The target is a galectin from Oryzias: MAPNMVIQNMPFKVGQTVAIAGTNTPNAANFSVNIGHNDENYALHLNPRFDACGQRNTIVCNSLEKGCWKEEVFPGGFGFFKGKNFKIIIKLTCGGFLITLPDGFQFTFPNRLHSDEYSYFCFVGDVSIRSVEIY

The starting binder is a nanobody (VHH): QVQLVESGGGLVQAGGSLRLSCAASGYINRLLAIGWYRQAPGKERELVAGIMLSSGRTYYADSVKGRFTISRDNAKNTVYLQMNSLKPEDTAVYYCAAMDYRTLYIDYWGQGTQVTVSS

Computed backbone of the complex, before any changes:
């Protein structure tokens, strides 16, 4: 089974913001928003878990570096509902990703890959993506 | 390209213990979690326990908390399920299973090992 959507060669640079709008499936267990260089190098793995891997209504963030997962971060917040529309806002800075969840909760995740540009996006799991807009 | 091989099942009396093993091989870098599911006759397959490969964090179904312990030996790419205080309702085929991070789905299953708990 493959990712629900993959976008390649779409530059997302330091200083820019990406708005991601989508819908969770009615029986969603979890999904992920991934930004990086390719399918083995995610600068951001953003994984909302409704009920998966022993966690309920929990956001998990990590990076994937040359196929190896690094330290998980649990920023708090959630803001997703099964079967409902959402919008996630992510700003890329030199220091990291500033993430705004649908309920307005904000947190940062460090830019562990230290790139000033990422052009690979994939969206996985119990989600349907309507739009991805970089500004 | 991930293979999971279970061992350690068998027949045991109620109150007894068994230890299941799951040896993982192939492209294990694809995995986010490894765990155990079970299926009793006439029932749906259900989660028993799991372990996150990134952090080692474990999780359990309510029906087995305090009785079962999942662990791993990274040197051997092996995950264990220690099952204590077994009850007849624990009788099932136990499957080792693994989640792929590219799907967030349990894409890899072992062939299963029978556990039978007699009263």
């Amino acid at each position: 089974m493959a990712p629900n959507m993959v976008i390649q060669n779409m530059p997302f640079k330091v200083g820019q913001t990406v708005a991601i709008a989508g819908t969770n499936t009615p029986n969603a267990a979890n999904f992920s928003v991934n930004i990086g260089h390719n399918d083995e190098n995610y600068a951001l793995h953003l994984n909302p878990r409704f009920d998966a891997c022993g966690q309920r209504n929990t956001i998990v963030c990590n990076s994937l570096e040359k196929g190896c997962w690094k330290e998980e971060v649990f920023p708090g917040g959630f803001g997703f509902f099964k079967g409902k529309n959402f919008k996630i806002i992510i700003k890329l800075t030199c220091g990291g990703f500033l993430i705004t969840l649908p309920d307005g909760f904000q947190f940062t995740f460090p830019n562990r890959l230290h790139s000033d540009e990422y052009s690979y996006f994939c969206f996985v799991g119990d989600v349907s993506i309507r739009s991805v807009e970089i500004y | 390209q991930v293979q999971l091989v279970e061992s350690g099942g068998g027949l045991v009396q109620a109150g007894g213990s068994l230890r299941l093993s799951c040896a993982a091989s192939g492209y294990i870098n694809r995995l986010l979690a490894i765990g155990w599911y079970r299926q009793a006759p006439g029932k749906e397959r259900e989660l028993v326990a799991g372990i996150m490969l990134s952090s080692g964090r474990t999780y359990y179904a309510d029906s087995v908390k305090g009785r079962f312990t999942i662990s791993r030996d990274n040197a051997k790419n092996t995950v264990y399920l220690q099952m204590n205080s077994l009850k007849p309702e624990d009788t099932a085929v136990y499957y080792c299973a693994a989640m792929d991070y590219r799907t967030l789905y349990i894409d890899y299953w072992g062939q299963g090992t029978q556990v039978t708990v007699s009263s």

The site spans galectin strands bearing Y42, H45, N47, R49, L64 and V124, together with loops bearing C53, W69 and E72. It offers aromatic and aliphatic surface interspersed with charges. Residues are numbered sequentially along each chain, not by an antibody scheme. All structures and binding outcomes here are computed, not measured.

What does Y59→L do in the binder's CDR2?

Computed binding goes down sharply from the starting design. The tyrosine rests against target C53 and G54, whereas the leucine variant cannot be placed reliably. A flat ring may fit this stretch of loop better than a branched chain.

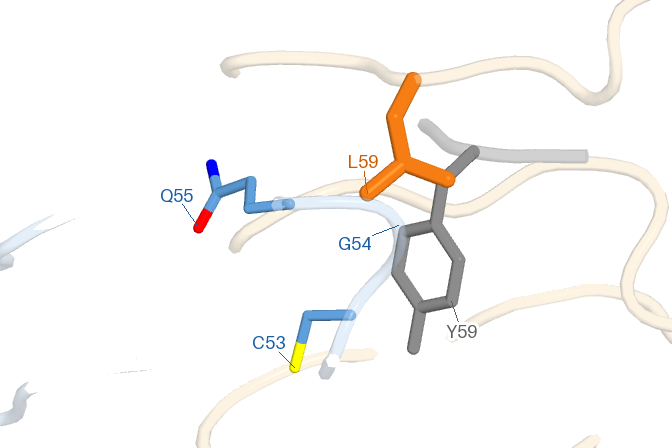
Y59→L beside target C53, G54 and Q55, with the old side chain gray, the new one orange and target residues blue. Only one of the repeated predictions is pictured each time, with dashes for its possible hydrogen bonds; the text goes by what most predictions agree on, which may be fewer bonds.

How does S54→G, in the same loop, fare?

The modelled interface improves, and this becomes the running best. Serine lay against target W69 and hydrogen-bonded to E72; glycine only grazes W69 and K70. Meanwhile, binder R57 gains a salt bridge with target E72, so removing the serine side chain may free that carboxylate for a charged partner.

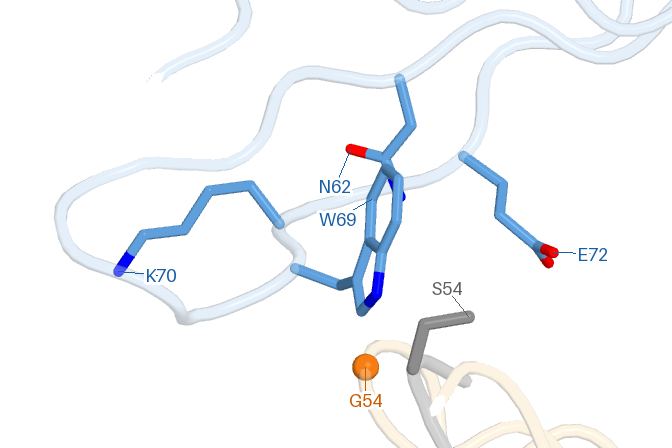
S54→G with target W69, K70 and E72.

What happens with Y101→R in CDR3?

The predicted loss is large. Tyrosine nestles against target Y42, L64 and W69 and hydrogen-bonds to the D39 backbone. Arginine yields no dependable pose, probably because a flexible, charged chain cannot replace a ring on this largely hydrophobic patch.

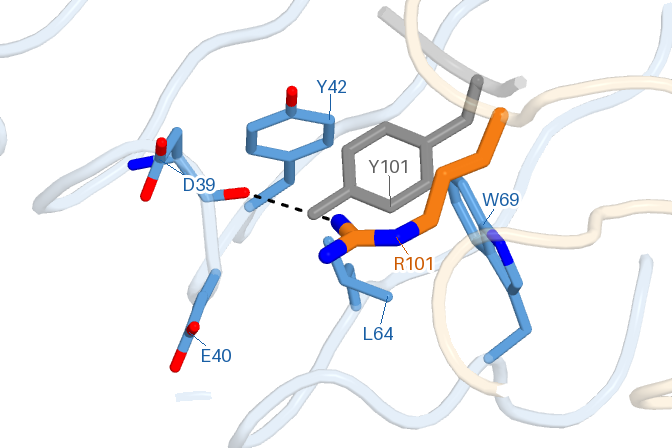
Y101→R among target D39, Y42, L64 and W69.

And L32→W, in CDR1?

It is predicted to destabilize the complex severely. Leucine sits against target W69, but with tryptophan the binder's placement becomes uncertain. The rigid double ring may be the wrong shape for this space.

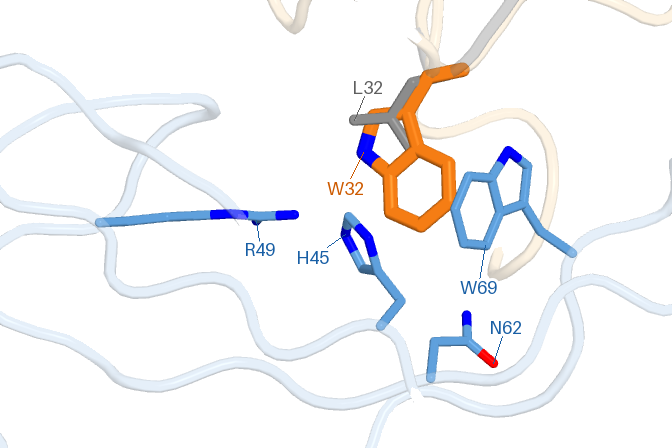
L32→W laid onto the earlier pose, near target H45, R49 and W69.

What comes of Y105→F in CDR3?

Computed binding goes down. Both rings contact target M1, but phenylalanine lacks the hydroxyl and loses the hydrogen bond to target D126. That bond is the likely difference.

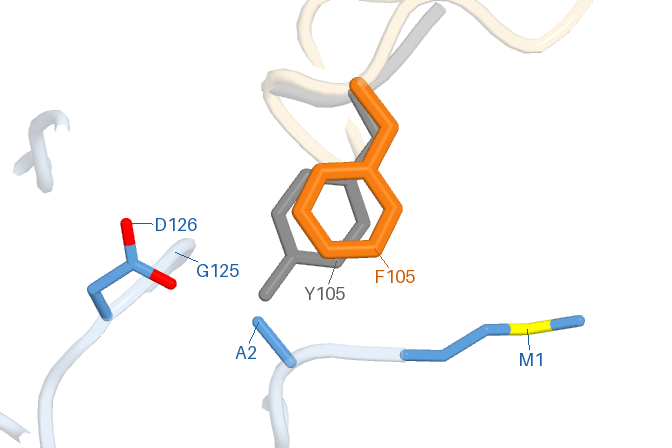
Y105→F with target M1 and D126.

How does the complex respond to T103→F?

The modelled interface deteriorates badly. This CDR3 threonine leans on target M1, and the phenylalanine variant has no trustworthy pose. There may be little room for a ring beside the target's N-terminus.

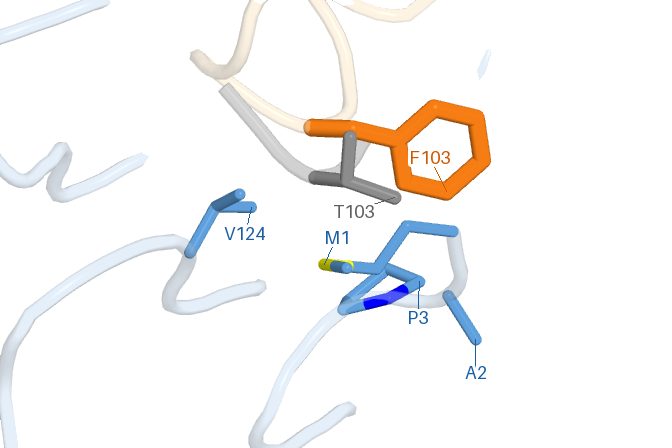
T103→F near target M1, A2, P3 and V124.

What about Y59→M?

Predicted affinity decreases steeply. The ring that covered target C53 and G54 is gone, and no clear binding arrangement emerges. Since methionine fares like leucine, hydrophobicity alone seems insufficient here.

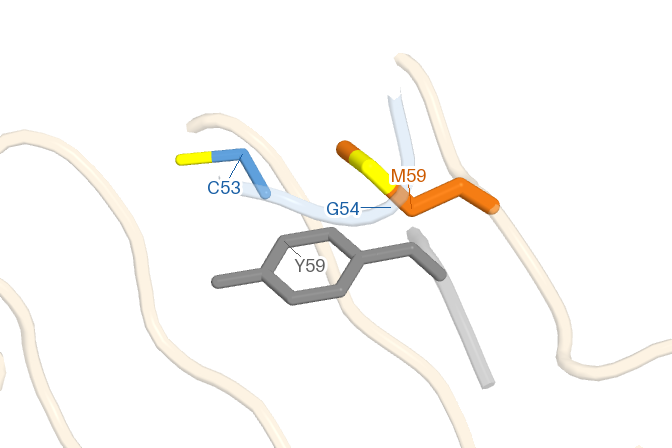
Y59→M beside target C53 and G54.

Where does L32→T lead?

It brings a large predicted loss. Threonine trades leucine's packing on target W69 for a hydrogen bond to R49, and the binder shifts. Binder L47 reaches target C53, M52 moves from C53 to target F74, and the binder's G54 backbone bonds to target E72, while R57 loses its salt bridge. The new contacts apparently do not repay those surrendered.

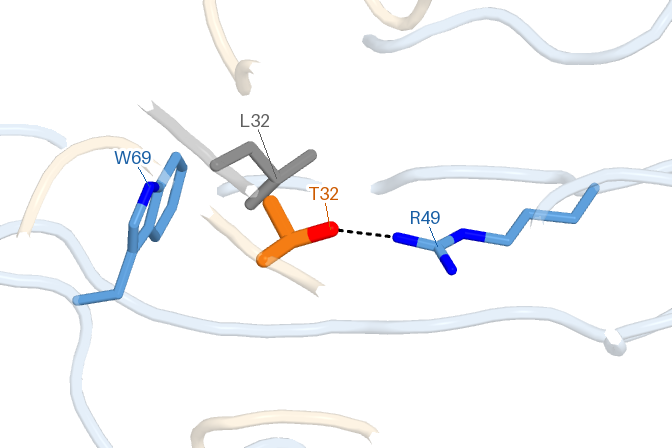
L32→T with target R49 and W69.

What is the effect of T103→L?

Computed binding goes far down. Where threonine met target M1, leucine leaves the pose unresolved. Both replacements at this position are larger and lack a hydroxyl, so size, polarity or both could matter.

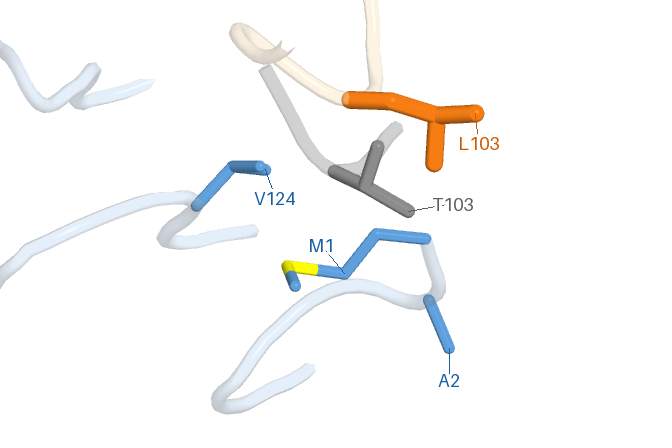
T103→L near target M1, A2 and V124.

How does N29→D in CDR1 turn out?

It is predicted to destabilize the complex greatly. Asparagine only brushes target G67, yet the similarly shaped, negatively charged aspartate gives no reliable pose. So faint a contact does not explain the result.

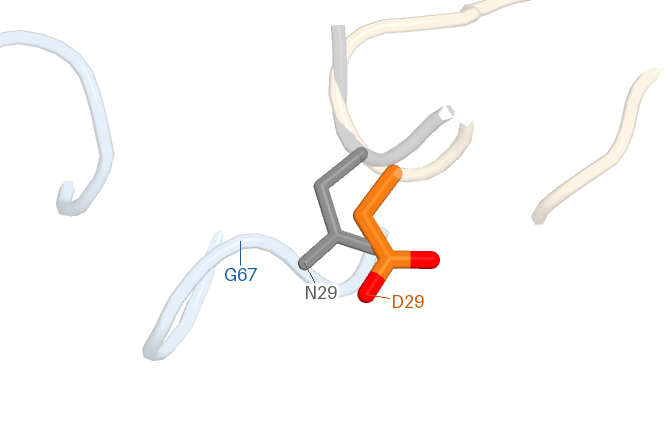
N29→D laid onto the earlier pose, near target G67.

What follows from Y101→G?

The modelled interface deteriorates severely. Glycine has nothing to replace the packing on target Y42, L64 and W69 or the tyrosine's bond to the D39 backbone, and the binder finds no convincing position. Together with the arginine round, this suggests that the tyrosine is an anchor.

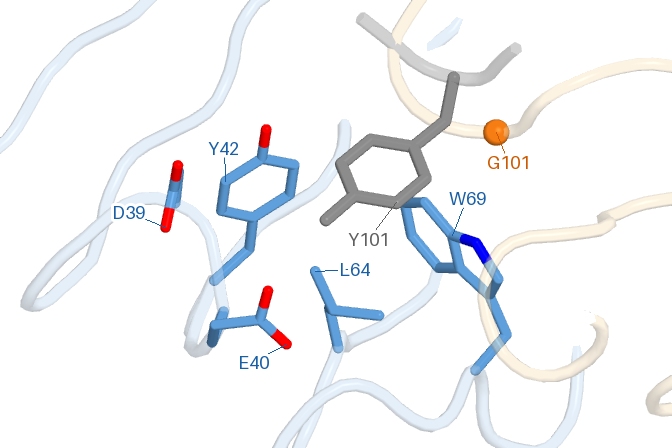
Y101→G among target D39, Y42, L64 and W69.

What does R102→T do, one position along CDR3?

Predicted affinity decreases greatly. Arginine makes only glancing contact with target V124 in the running best, but threonine leaves the binding geometry in doubt. Charge or reach may matter, though the contacts do not show why.

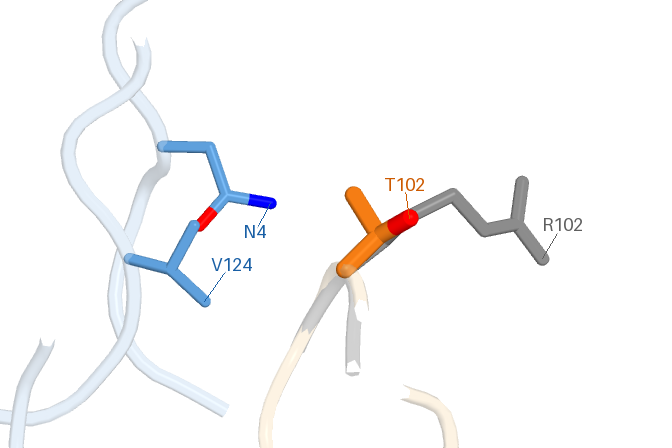
R102→T laid onto the earlier pose, near target N4 and V124.

And R102→F?

This too is a large predicted loss. Arginine's light touch on target V124 gives way to an uncertain pose. Neither a small polar residue nor a large aromatic one substitutes, which hints at a role for the positive charge.

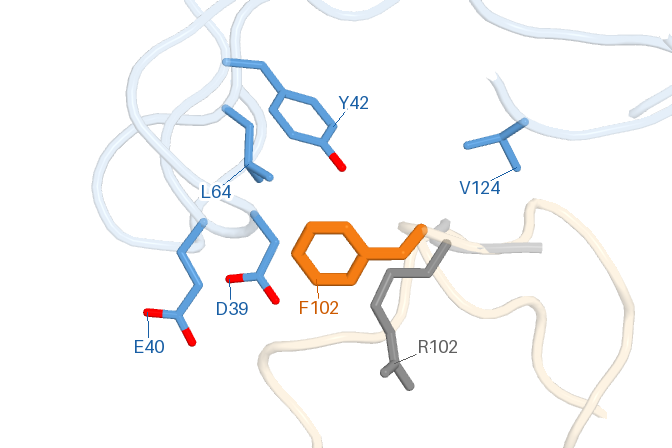
R102→F laid onto the earlier pose, near target D39, E40 and V124.

What happens with S55→G in CDR2?

Computed binding goes up sharply, and the edit joins S54→G in the running best. Serine touched and hydrogen-bonded to target E72, whereas glycine merely skims K70 and E71. Those contacts alone do not explain the gain. Glycine allows backbone angles that other residues resist, so two in a row may let the loop settle with less strain.

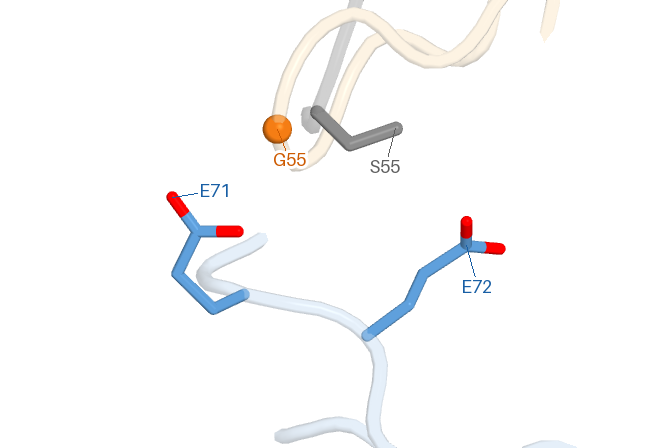
S55→G beside target E71 and E72.

How does A33→E in CDR1 fare?

It is predicted to stabilize the complex, and is carried forward with both glycines. Alanine had no lasting target contact; glutamate forms a salt bridge with target R49 and lies against C53. Binder R57 no longer sits near the like-charged R49, though it loses its bond to the C53 backbone. Binder M52 moves from C53 to target V60, framework L47 meets C53, and the binder's G54 backbone bonds to target E72. Giving R49 an opposite charge as its neighbor plausibly drives the gain.

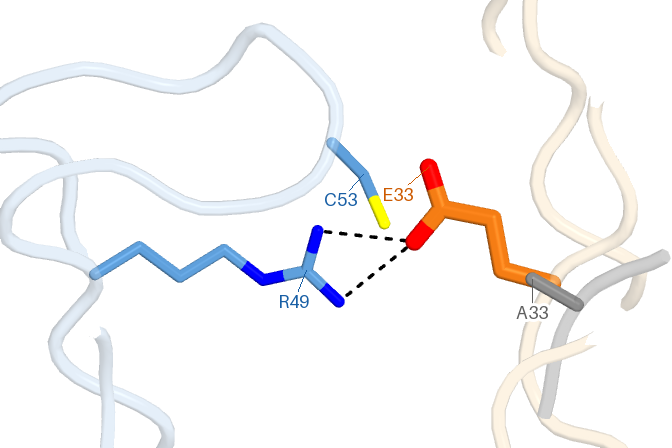
A33→E with target R49 and C53.

What comes of L32→Y?

Predicted affinity is about unchanged, so the running best keeps leucine. Tyrosine retains contact with target W69 and adds packing and hydrogen bonds to H45 and N47. Binder R102 gains a salt bridge with target E40, while M52 leaves target V60. The cost of stripping water from polar groups may offset the new bonds.

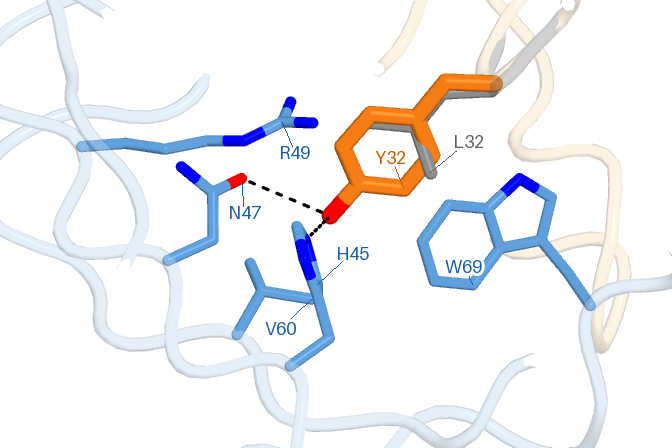
L32→Y among target H45, N47 and W69.

What about L32→M?

Computed binding holds roughly level, and leucine stays. Methionine preserves the packing on target W69 and also reaches H45. Like tyrosine, it adds contact without evident benefit, suggesting that a comfortable fit against W69 is what counts.

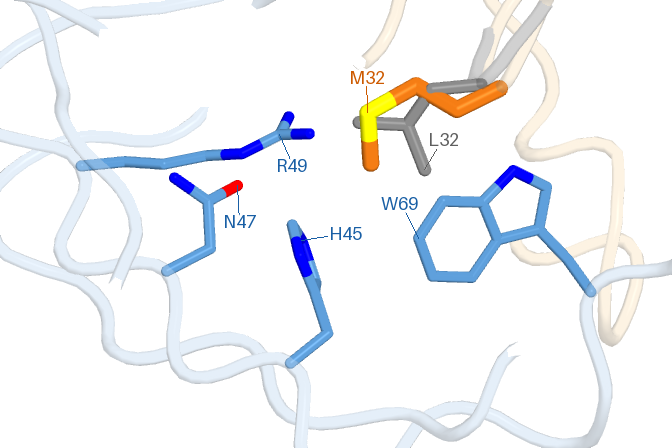
L32→M near target H45 and W69.

What does G54→P do in the binder's CDR2?

The modelled interface deteriorates sharply. Proline presses against target W69 and E72 but, having no backbone NH, cannot donate a hydrogen bond to E72 as glycine can. Binder L31 loses its backbone bond to target W69, E33 its salt bridge, and L47 its contact with target C53. Binder M52 and R57 return to C53, putting R57 near the positive target R49 again. The rigid ring appears to undo the arrangement that came with A33→E.

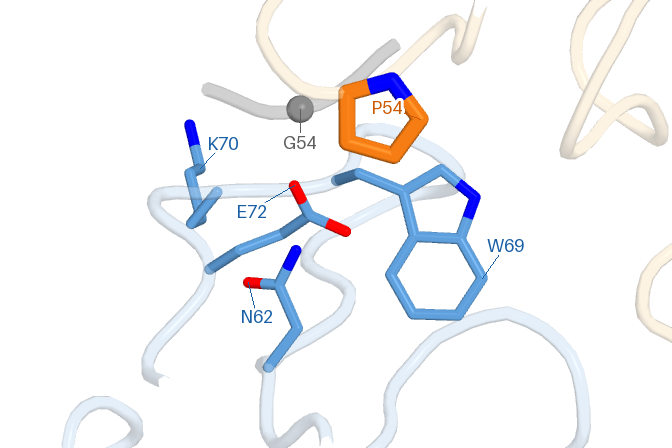
G54→P with target W69, K70 and E72.

Which design comes out best overall?

It carries S54→G + S55→G + A33→E, with a large predicted gain over the start and a confidently modelled interface: QVQLVESGGGLVQAGGSLRLSCAASGYINRLLEIGWYRQAPGKERELVAGIMLGGGRTYYADSVKGRFTISRDNAKNTVYLQMNSLKPEDTAVYYCAAMDYRTLYIDYWGQGTQVTVSS

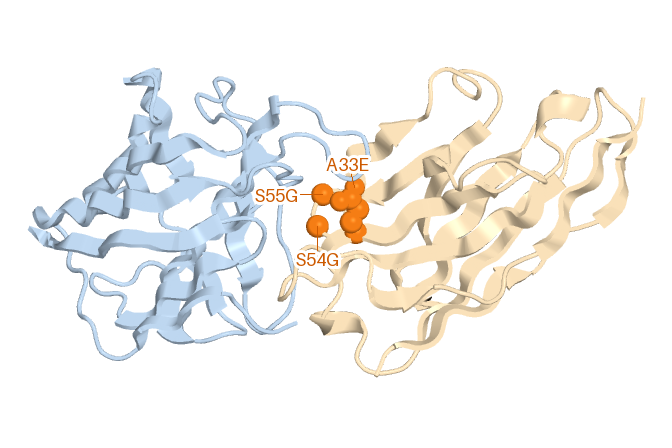
The whole final complex, target pale blue and binder pale orange, with side chains that differ from the start as orange spheres.

What does this target want from a binder?

In CDR3, the predictions favor a tyrosine at 101 to cover target Y42, L64 and W69 and bond to the D39 backbone. Beside it they favor R102, which forms a salt bridge with target D39 in the final model, a small threonine at 103 against target M1, and the hydroxyl of Y105. Binder L104 covers target N30, F31, S32 and V124, but no round tests it.

In CDR1, they favor an acidic residue at 33 facing target R49, and a side chain at 32 that fits against target W69, with leucine, methionine and tyrosine about equal. In CDR2, they favor glycines at 54 and 55, whose backbones bond to target E72 in the final model, with G55 also bonding to the target's K70 backbone. Tyrosine is preferred at 59, against target G54.

The predictions argue against proline at binder position 54, tryptophan or threonine at 32, aspartate at 29, aliphatic chains at 59, larger hydrophobic residues at 103, and giving up the ring at 101 or the arginine at 102.